# Mutating a nanobody against a Y4mF family transcriptional regulator

The target is a Y4mF family transcriptional regulator from Alteromonadales, possibly a single domain of it: MLLEAKDTKTIGRIAKIVRQQQELDQTTAGAFAGCGINFVSQFENGKPTVQLEKALNVLNALGIRVYLDIPDSVSSNKLTELTGQSNHE

The starting binder is a 115-residue nanobody: EVQLVESGGGLVQAGESLRLSCAASGSIAGALHLGWYRQPPGKQREGVAAINFRGQIVYAESVKGRFAISKANAKNTVYLQMNSLRPEDTAVYYCKVVLGGRAYWGQGTQVTVSS

The predicted pose of the binder on its target:
């Protein structure tokens, strides 16, 4: 399911809900993401100044895929070369 | 929808080894993570070892170097090799698999380590 995530509060709340559904503690989630429990807690609480790479690592460790909905006017060939993605909607 | 059955528990002497198995009723190849947890007498359930879909492994500090988690996707089975067992390892051991965004738990197997 795709959800619009406008800010760090929304992303953090989604991550917490998903982690709790998996019955996964913050320490283990952090270890899978390469970060400590304090980062996971701050990220889930919506701290606006978190390191982006660590946030993406936490989301990925929880099985959350991150997509960018890019304006249709942007060249898809250049973007496809960058990511290797071939599917467009 | 997936059932997990642990086996391999029992009574052993300190310093001995046990191997726990967790047989899944269906494929575990798509599991996001899987792991072993334990509940010591009179205590809360605690994490022991976990492995994720990338093969990254995490151990509780108290078991590091003594326990080893592994999986055999072809057999839909998760293992816990427990070496150099201590009386404080006495607990009911549970298998958990996270599949389809849900956690599934086994019924537990008793491990008792006497001095």
């Amino acid at each position: 399911m795709l959800l619009e995530a406008k800010d760090t509060k929304t992303i953090g709340r989604i991550a917490k809900i998903v982690r709790q559904q998996q019955e996964l503690d913050q320490t283990t989630a952090g270890a899978f993401a390469g970060c400590g429990i304090n980062f996971v807690s701050q990220f889930e609480n919506g701290k606006p100044t978190v390191q982006l790479e660590k946030a993406l690592n936490v989301l990925n460790a929880l099985g959350i895929r991150v997509y960018l909905d890019i304006p249709d006017s942007v060249s898809s060939n250049k973007l496809t070369e960058l990511t290797g993605q071939s599917n467009h909607e | 929808e997936v059932q997990l059955v642990e086996s391999g528990g029992g009574l052993v002497q300190a310093g001995e080894s046990l191997r726990l198995s967790c047989a899944a009723s269906g494929s575990i190849a798509g599991a996001l993570h899987l792991g072993w947890y334990r509940q010591p007498p009179g205590k809360q359930r605690e994490g022991v070892a976990a492995i994720n879909f990338r093969g990254q492994i995490v151990y509780a500090e108290s078991v590091k170097g003594r326990f080893a988690i592994s999986k055999a996707n072809a057999k839909n089975t998760v293992y816990l090799q427990m070496n150099s067992l201590r009386p404080e390892d006495t607990a009911v051991y549970y298998c958990k698999v996270v599949l389809g965004g849900r956690a599934y738990w086994g019924q537990g197997t008793q491990v008792t380590v006497s001095s």

Numbering runs sequentially along each chain, with no antibody scheme. All structures and outcomes here are computed predictions, untested by experiment.

The site combines a polar patch on the target (Q22, E23), a greasier surface (L24, A31, F32) and a helix end (L62, G63). In the starting binder's CDR1, L32 rests on L62 and G63, while H33 hydrogen-bonds to Q22 and touches L24 and F32. In CDR2, A50, N52, Q56 and V58 gather around F32. CDR3's K96, V98 and A103 and the framework's W105 meet the polar patch.

Every mutation is in the binder. Each design is built on and compared with the current lead, initially the starting nanobody.

## L32F/R54V/V98S

The modelled interaction gets much weaker. No reliable pose emerges, so the new contacts are unknown. Phenylalanine may be too bulky for leucine's place against the target's L62 and G63, and serine offers less surface than valine to Q22. R54 only grazed the target's N60. The starting design remains the lead.

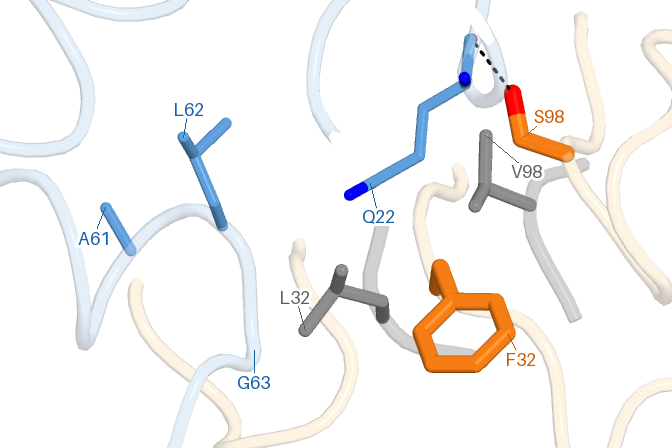
L32F and V98S, with old side chains in gray, new ones in orange and target residues Q22, L62 and G63 in blue. Here and below, any dashes link polar atoms that lie close in one sampled model; some don't hold up in repeat predictions, and the text doesn't count them.

## Q56W/V58Y/R102T

This combination is computed to be unfavorable, and the nanobody shifts. W56 leaves the target's F32 for N60, G63 and R65, while Y58 touches F32, N60 and A61 and hydrogen-bonds to the N60 backbone. T102, in CDR3, makes no lasting contact. Despite other gains, the binder's L32 loses L62 and G63, and H33 loses its bond to Q22. The large rings seem to win contacts at CDR1's expense, and the design is dropped.

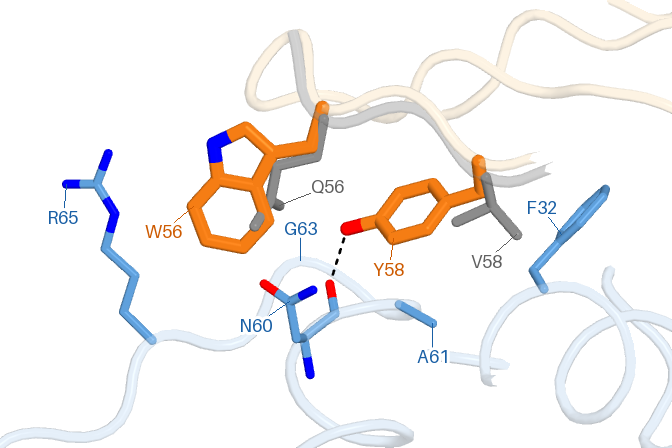
V58Y and Q56W near target F32, N60 and R65, with the old binder laid onto the new pose.

## I51V/A103L

The pair is expected to enhance affinity and becomes the current lead. Like the alanine before it, L103 lies against the target's Q22 and E23, but its longer side chain plausibly covers more of their carbon stems. Position 51 only brushes the target's F32 either way, and V58 gains contact with T28. Leucine looks the likelier contributor, though neither mutation is tested alone.

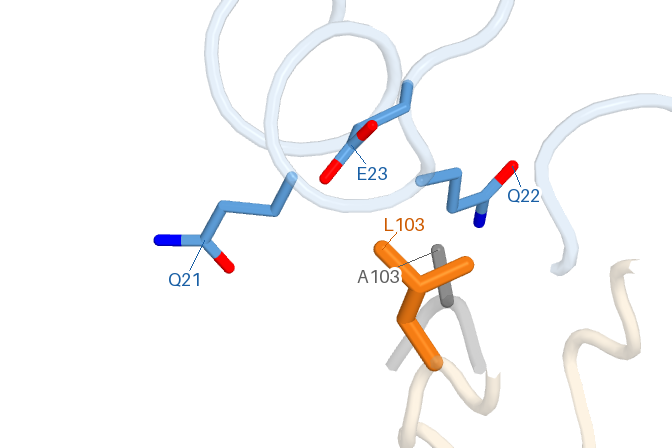
A103L beside target Q21, Q22 and E23.

## N52S/R54Y

Here the modelled interaction weakens, and the lead stays. S52 still touches the target's F32, and Y54 keeps the hydrogen bond to N60 that R54 makes in the lead. With the same partners before and after, the contacts do not explain the loss.

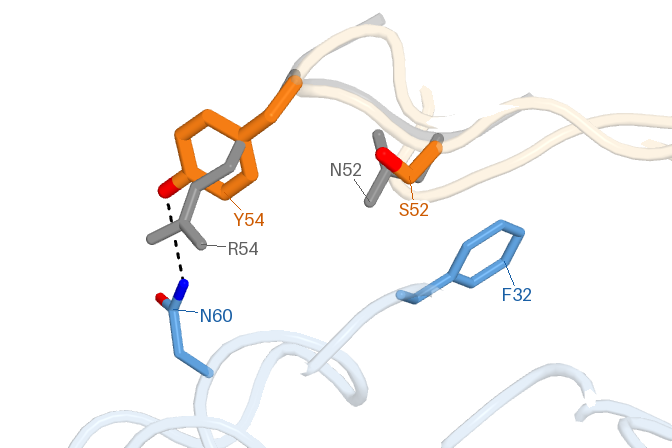
R54Y and N52S with target F32 and N60.

## N52D/V58K

A large drop in affinity is expected, with no dependable pose, so neither mutation is kept. N52 sits against the target's F32, and V58 against T28, A31 and F32. Both replacements bring charge to this largely nonpolar surface, where shedding water would probably be costly.

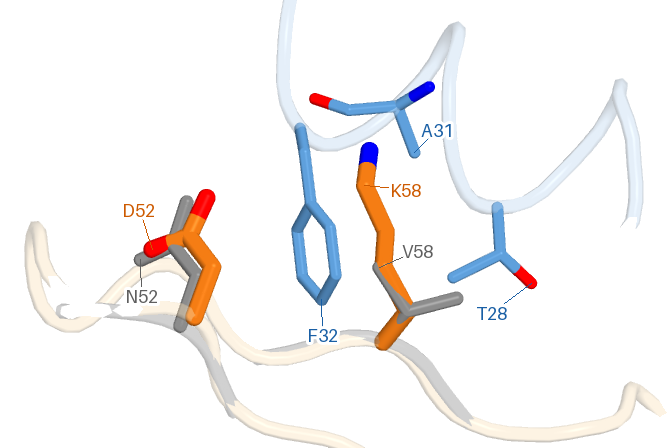
V58K and N52D laid onto the lead's pose, near target T28, A31 and F32.

## A50I/L103R

These mutations are computed to be strongly unfavorable and are discarded. The nanobody has no clear placement. Isoleucine may crowd the target's F32 where alanine fitted. Arginine might seem a good partner for the target's E23, but it gives up leucine's nonpolar contact with Q22 and E23.

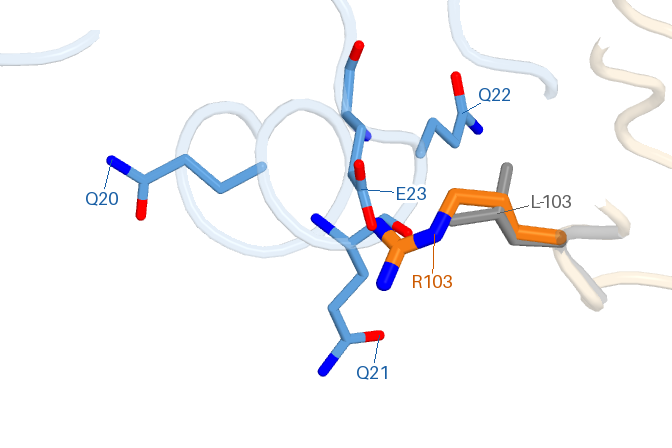
L103R on the lead's pose, beside target Q22 and E23.

## F53E/Q56V

The modelled interaction gets stronger, making this the current lead. V56 keeps glutamine's contact with the target's F32, and a compact hydrocarbon may suit that ring better. F53 only skimmed the target's N60, and E53 has no steady partner, so it may simply face water. The gain comes even though R54 loses its hydrogen bond to N60.

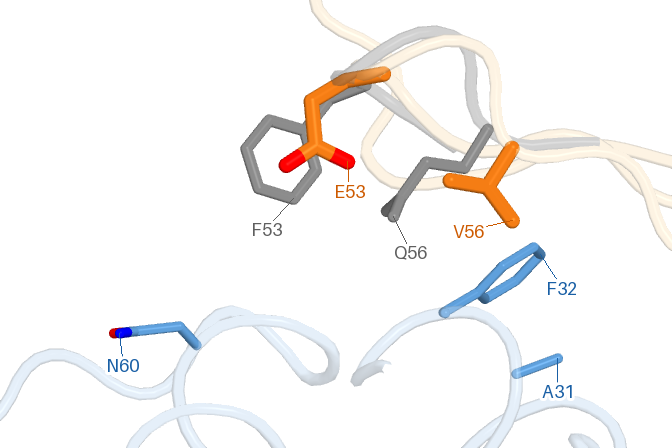
Q56V and F53E with target A31, F32 and N60.

## H33S/V56Q

Affinity is expected to fall sharply, and no trustworthy pose is found. Serine is probably too short to replace H33, which bonds to the target's Q22 while touching L24 and F32. Earlier leads held their pose with Q56, so suspicion falls mainly on position 33. The lead is unchanged.

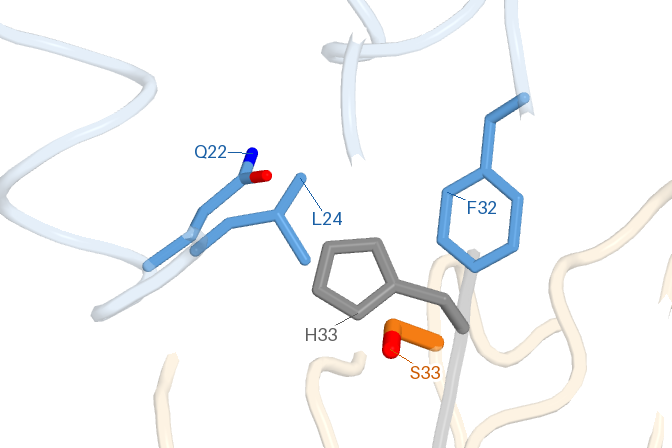
H33S modelled on the lead's pose, facing target Q22, L24 and F32.

## H33Y/L34V/A50N

This trio is computed to be favorable and is carried forward as the current lead. Y33 retains the hydrogen bond to the target's Q22 and the contacts with L24 and F32, and now packs against Q22 too. A ring with a polar tip seems well suited to this border between greasy and polar surfaces. N50 settles against the target's T28, which alanine by now only grazed. Position 34 has no steady contact before or after, and the credit cannot be divided.

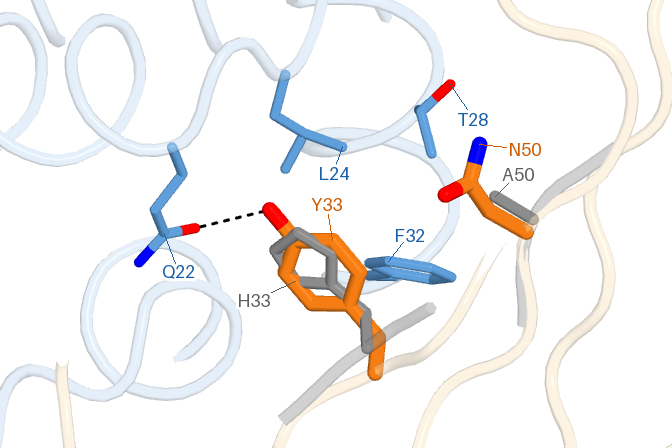
H33Y and A50N among target Q22, L24, T28 and F32.

## Y33W/N52Y/V58Y

The modelled interaction becomes far weaker, without a credible pose. All three positions touch the target's F32 in the lead, so enlarging them together probably overfills the space around it. Tryptophan also lacks tyrosine's hydroxyl, which may matter for the bond to Q22. The lead stands.

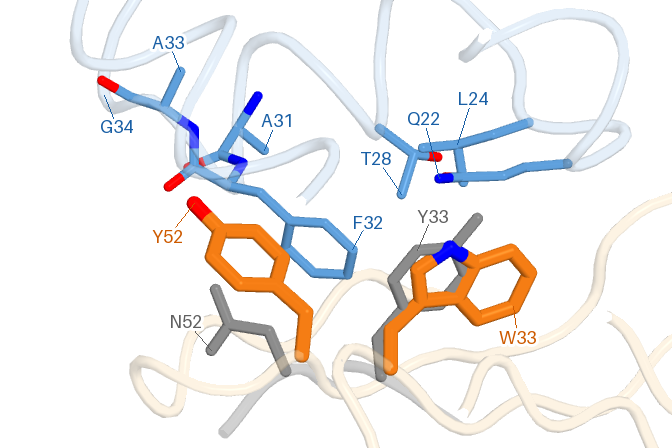
Y33W and N52Y laid onto the lead's pose, around target Q22, L24 and F32.

## L32R/N52Y

This pair is expected to reduce affinity greatly and is set aside. The pose is unresolved. Arginine puts a charge where leucine met the target's L62 and G63, and tyrosine again adds bulk beside the target's F32. Either could be responsible.

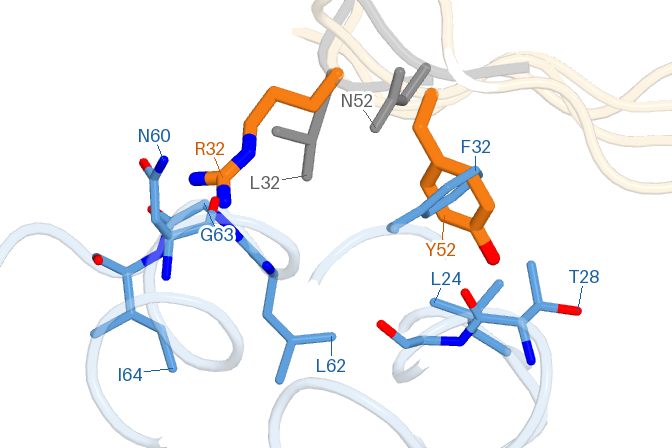
N52Y and L32R on the lead's pose, near target F32, L62 and G63.

## L32I/N52D/V56L

Although these look conservative, they are computed to be highly unfavorable, with no convincing pose. Isoleucine branches closer to the backbone than leucine, which may spoil the fit to the target's L62 and G63. Against the target's F32, D52 adds charge and L56 adds length. None is retained.

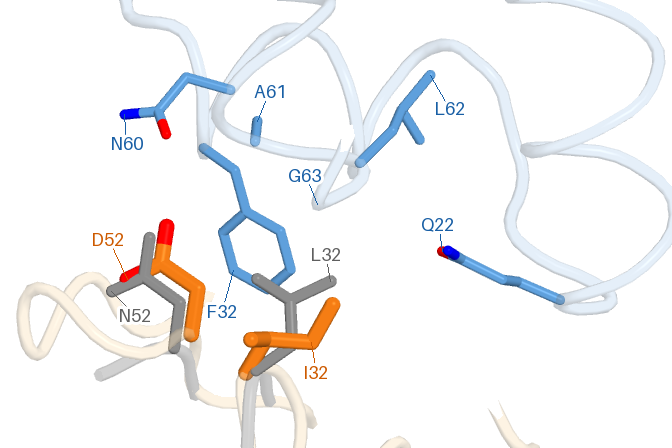
L32I and N52D on the lead's pose, with target F32, L62 and G63.

## L32P/V56T

The modelled interaction weakens greatly, so the lead holds. P32 still touches the target's G63 but loses L62, and proline may also constrain CDR1. T56 stays on the target's F32, with a hydroxyl replacing one of valine's methyls. Elsewhere, N50 gains contact with F32 and L103 loses E23. Poorer nonpolar packing is a plausible cause.

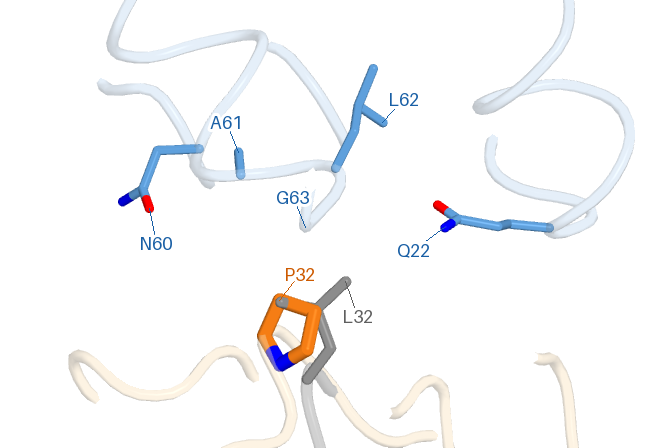
L32P beside target A61, L62 and G63.

## L32I/N52G/V58A

A steep loss of affinity is expected, and the nanobody moves. I32 meets the target's Q21 in place of L62 and G63, G52 loses F32, and A58 keeps F32 but not T28. New contacts, including R54's bond to the G63 backbone, come with heavy losses: Y33 gives up its Q22 bond and F32 contact, and the salt bridge from framework R45 to the target's E23 breaks. Trimming CDR2 may remove support that holds the pose. The design is not kept.

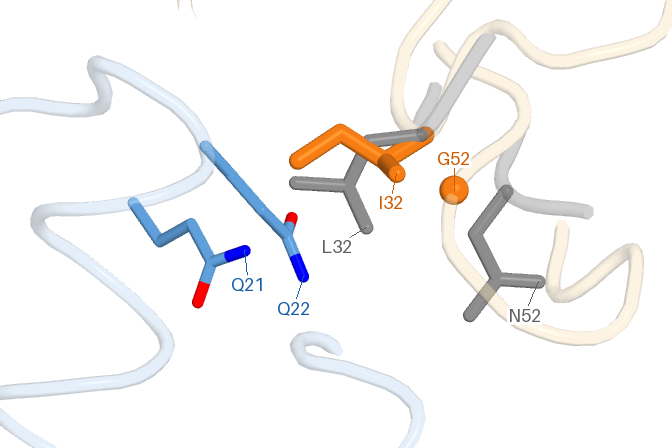
L32I and N52G with target Q21 and Q22, the old binder laid onto the new pose.

## V56I/V58T/K96T

These changes are computed to be very unfavorable, leaving the pose uncertain and the lead in place. K96 hydrogen-bonds to the backbone of the target's Q22 and E23, a reach threonine is unlikely to match. Meanwhile, I56 adds bulk at the target's F32, and T58 brings polarity to valine's spot on T28 and F32.

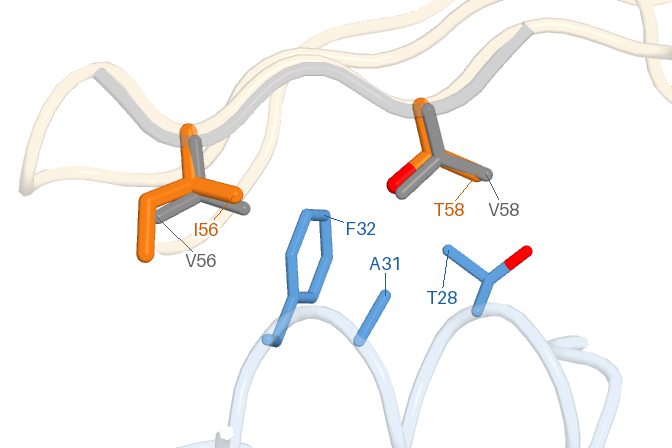
V58T and V56I laid onto the lead's pose, by target T28, A31 and F32.

## N50V/N52F

The modelled interaction is much weaker, with no settled pose, and the pair is dropped. The asparagines lie against the target's T28 and F32, respectively. Greasier replacements might seem apt, but branched valine and large phenylalanine may not fit, echoing the designs with I50 and Y52.

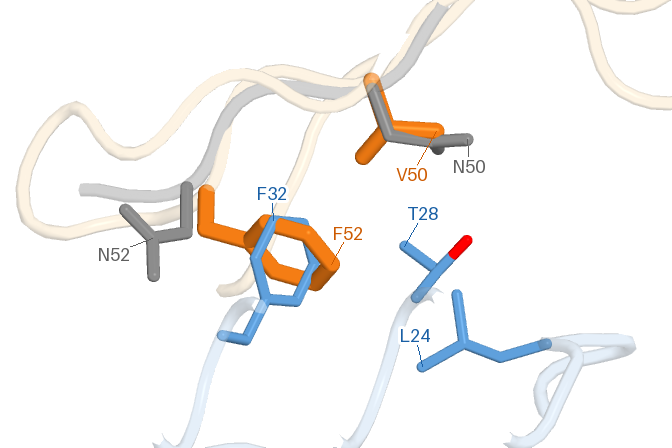
N52F and N50V on the lead's pose, near target L24, T28 and F32.

## N52M/R54K

Affinity is expected to suffer badly, and the placement is unreliable. Methionine is longer than the asparagine resting on the target's F32. In the lead, R54 bonds to the F32 backbone, and lysine keeps the charge but may miss that geometry. The lead does not change.

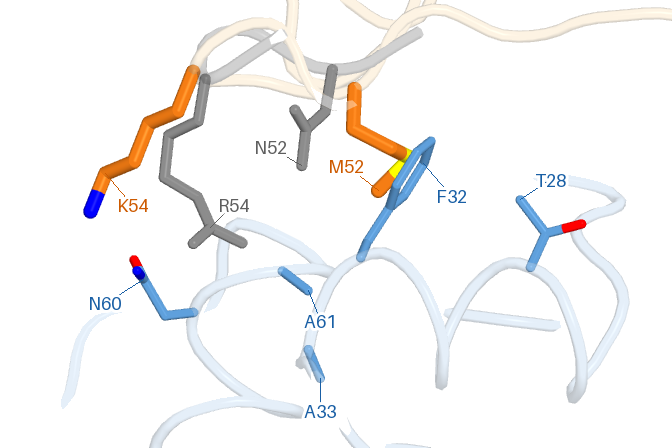
N52M and R54K on the lead's pose, near target F32, A33 and N60.

## L32F/Y33G/R54K

This set is computed to be markedly unfavorable, gives no firm pose and is discarded. Glycine removes the side chain that links the target's Q22, L24 and F32. Phenylalanine also replaces leucine against L62 and G63, and lysine may again disturb R54's backbone bond.

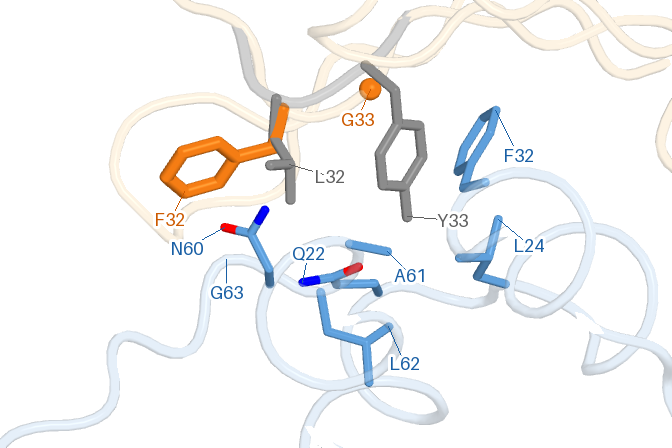
L32F and Y33G laid onto the lead's pose, with target Q22, F32, L62 and G63.

## The final design

The best design is the lead produced by H33Y/L34V/A50N, which also carries I51V/A103L and F53E/Q56V: EVQLVESGGGLVQAGESLRLSCAASGSIAGALYVGWYRQPPGKQREGVANVNERGVIVYAESVKGRFAISKANAKNTVYLQMNSLRPEDTAVYYCKVVLGGRLYWGQGTQVTVSS

Its modelled interaction is far stronger than the starting nanobody's, and its interface is predicted with confidence.

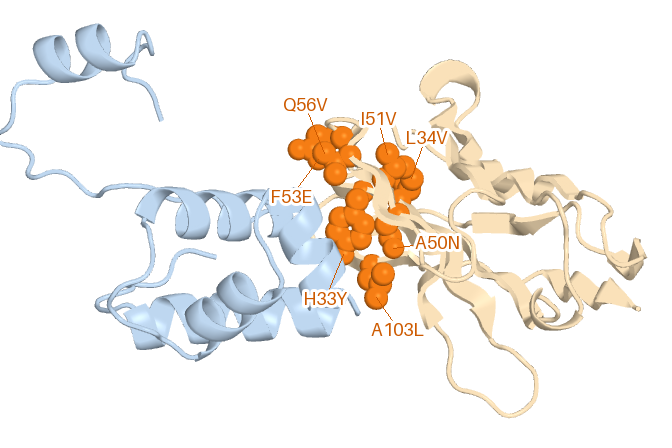
The final complex, with the target in pale blue, the binder in pale orange and side chains that differ from the start as orange spheres.

## What this target wants

Because mutations came in groups, the preferences at single positions are inferences. The predictions favor a snug, uncharged collar around the target's F32: binder Y33, N52, V56 and V58, with N50 on neighboring T28. Position 33 seems to need a ring that can also hydrogen-bond to Q22. Binder L32 holds the other edge at L62 and G63, and every design replacing it fares much worse.

At the target's Q22 and E23, the predictions favor nonpolar cover from V98, L103 and W105, alongside K96's backbone hydrogen bonds and R45's salt bridge. R54 adds a bond to the F32 backbone, though its partner varies between designs.

The models argue against charge or large rings at 52 and 58, branched hydrocarbons at 50, and small residues at 33. They also disfavor new contacts that come at the price of CDR1's hold on the target.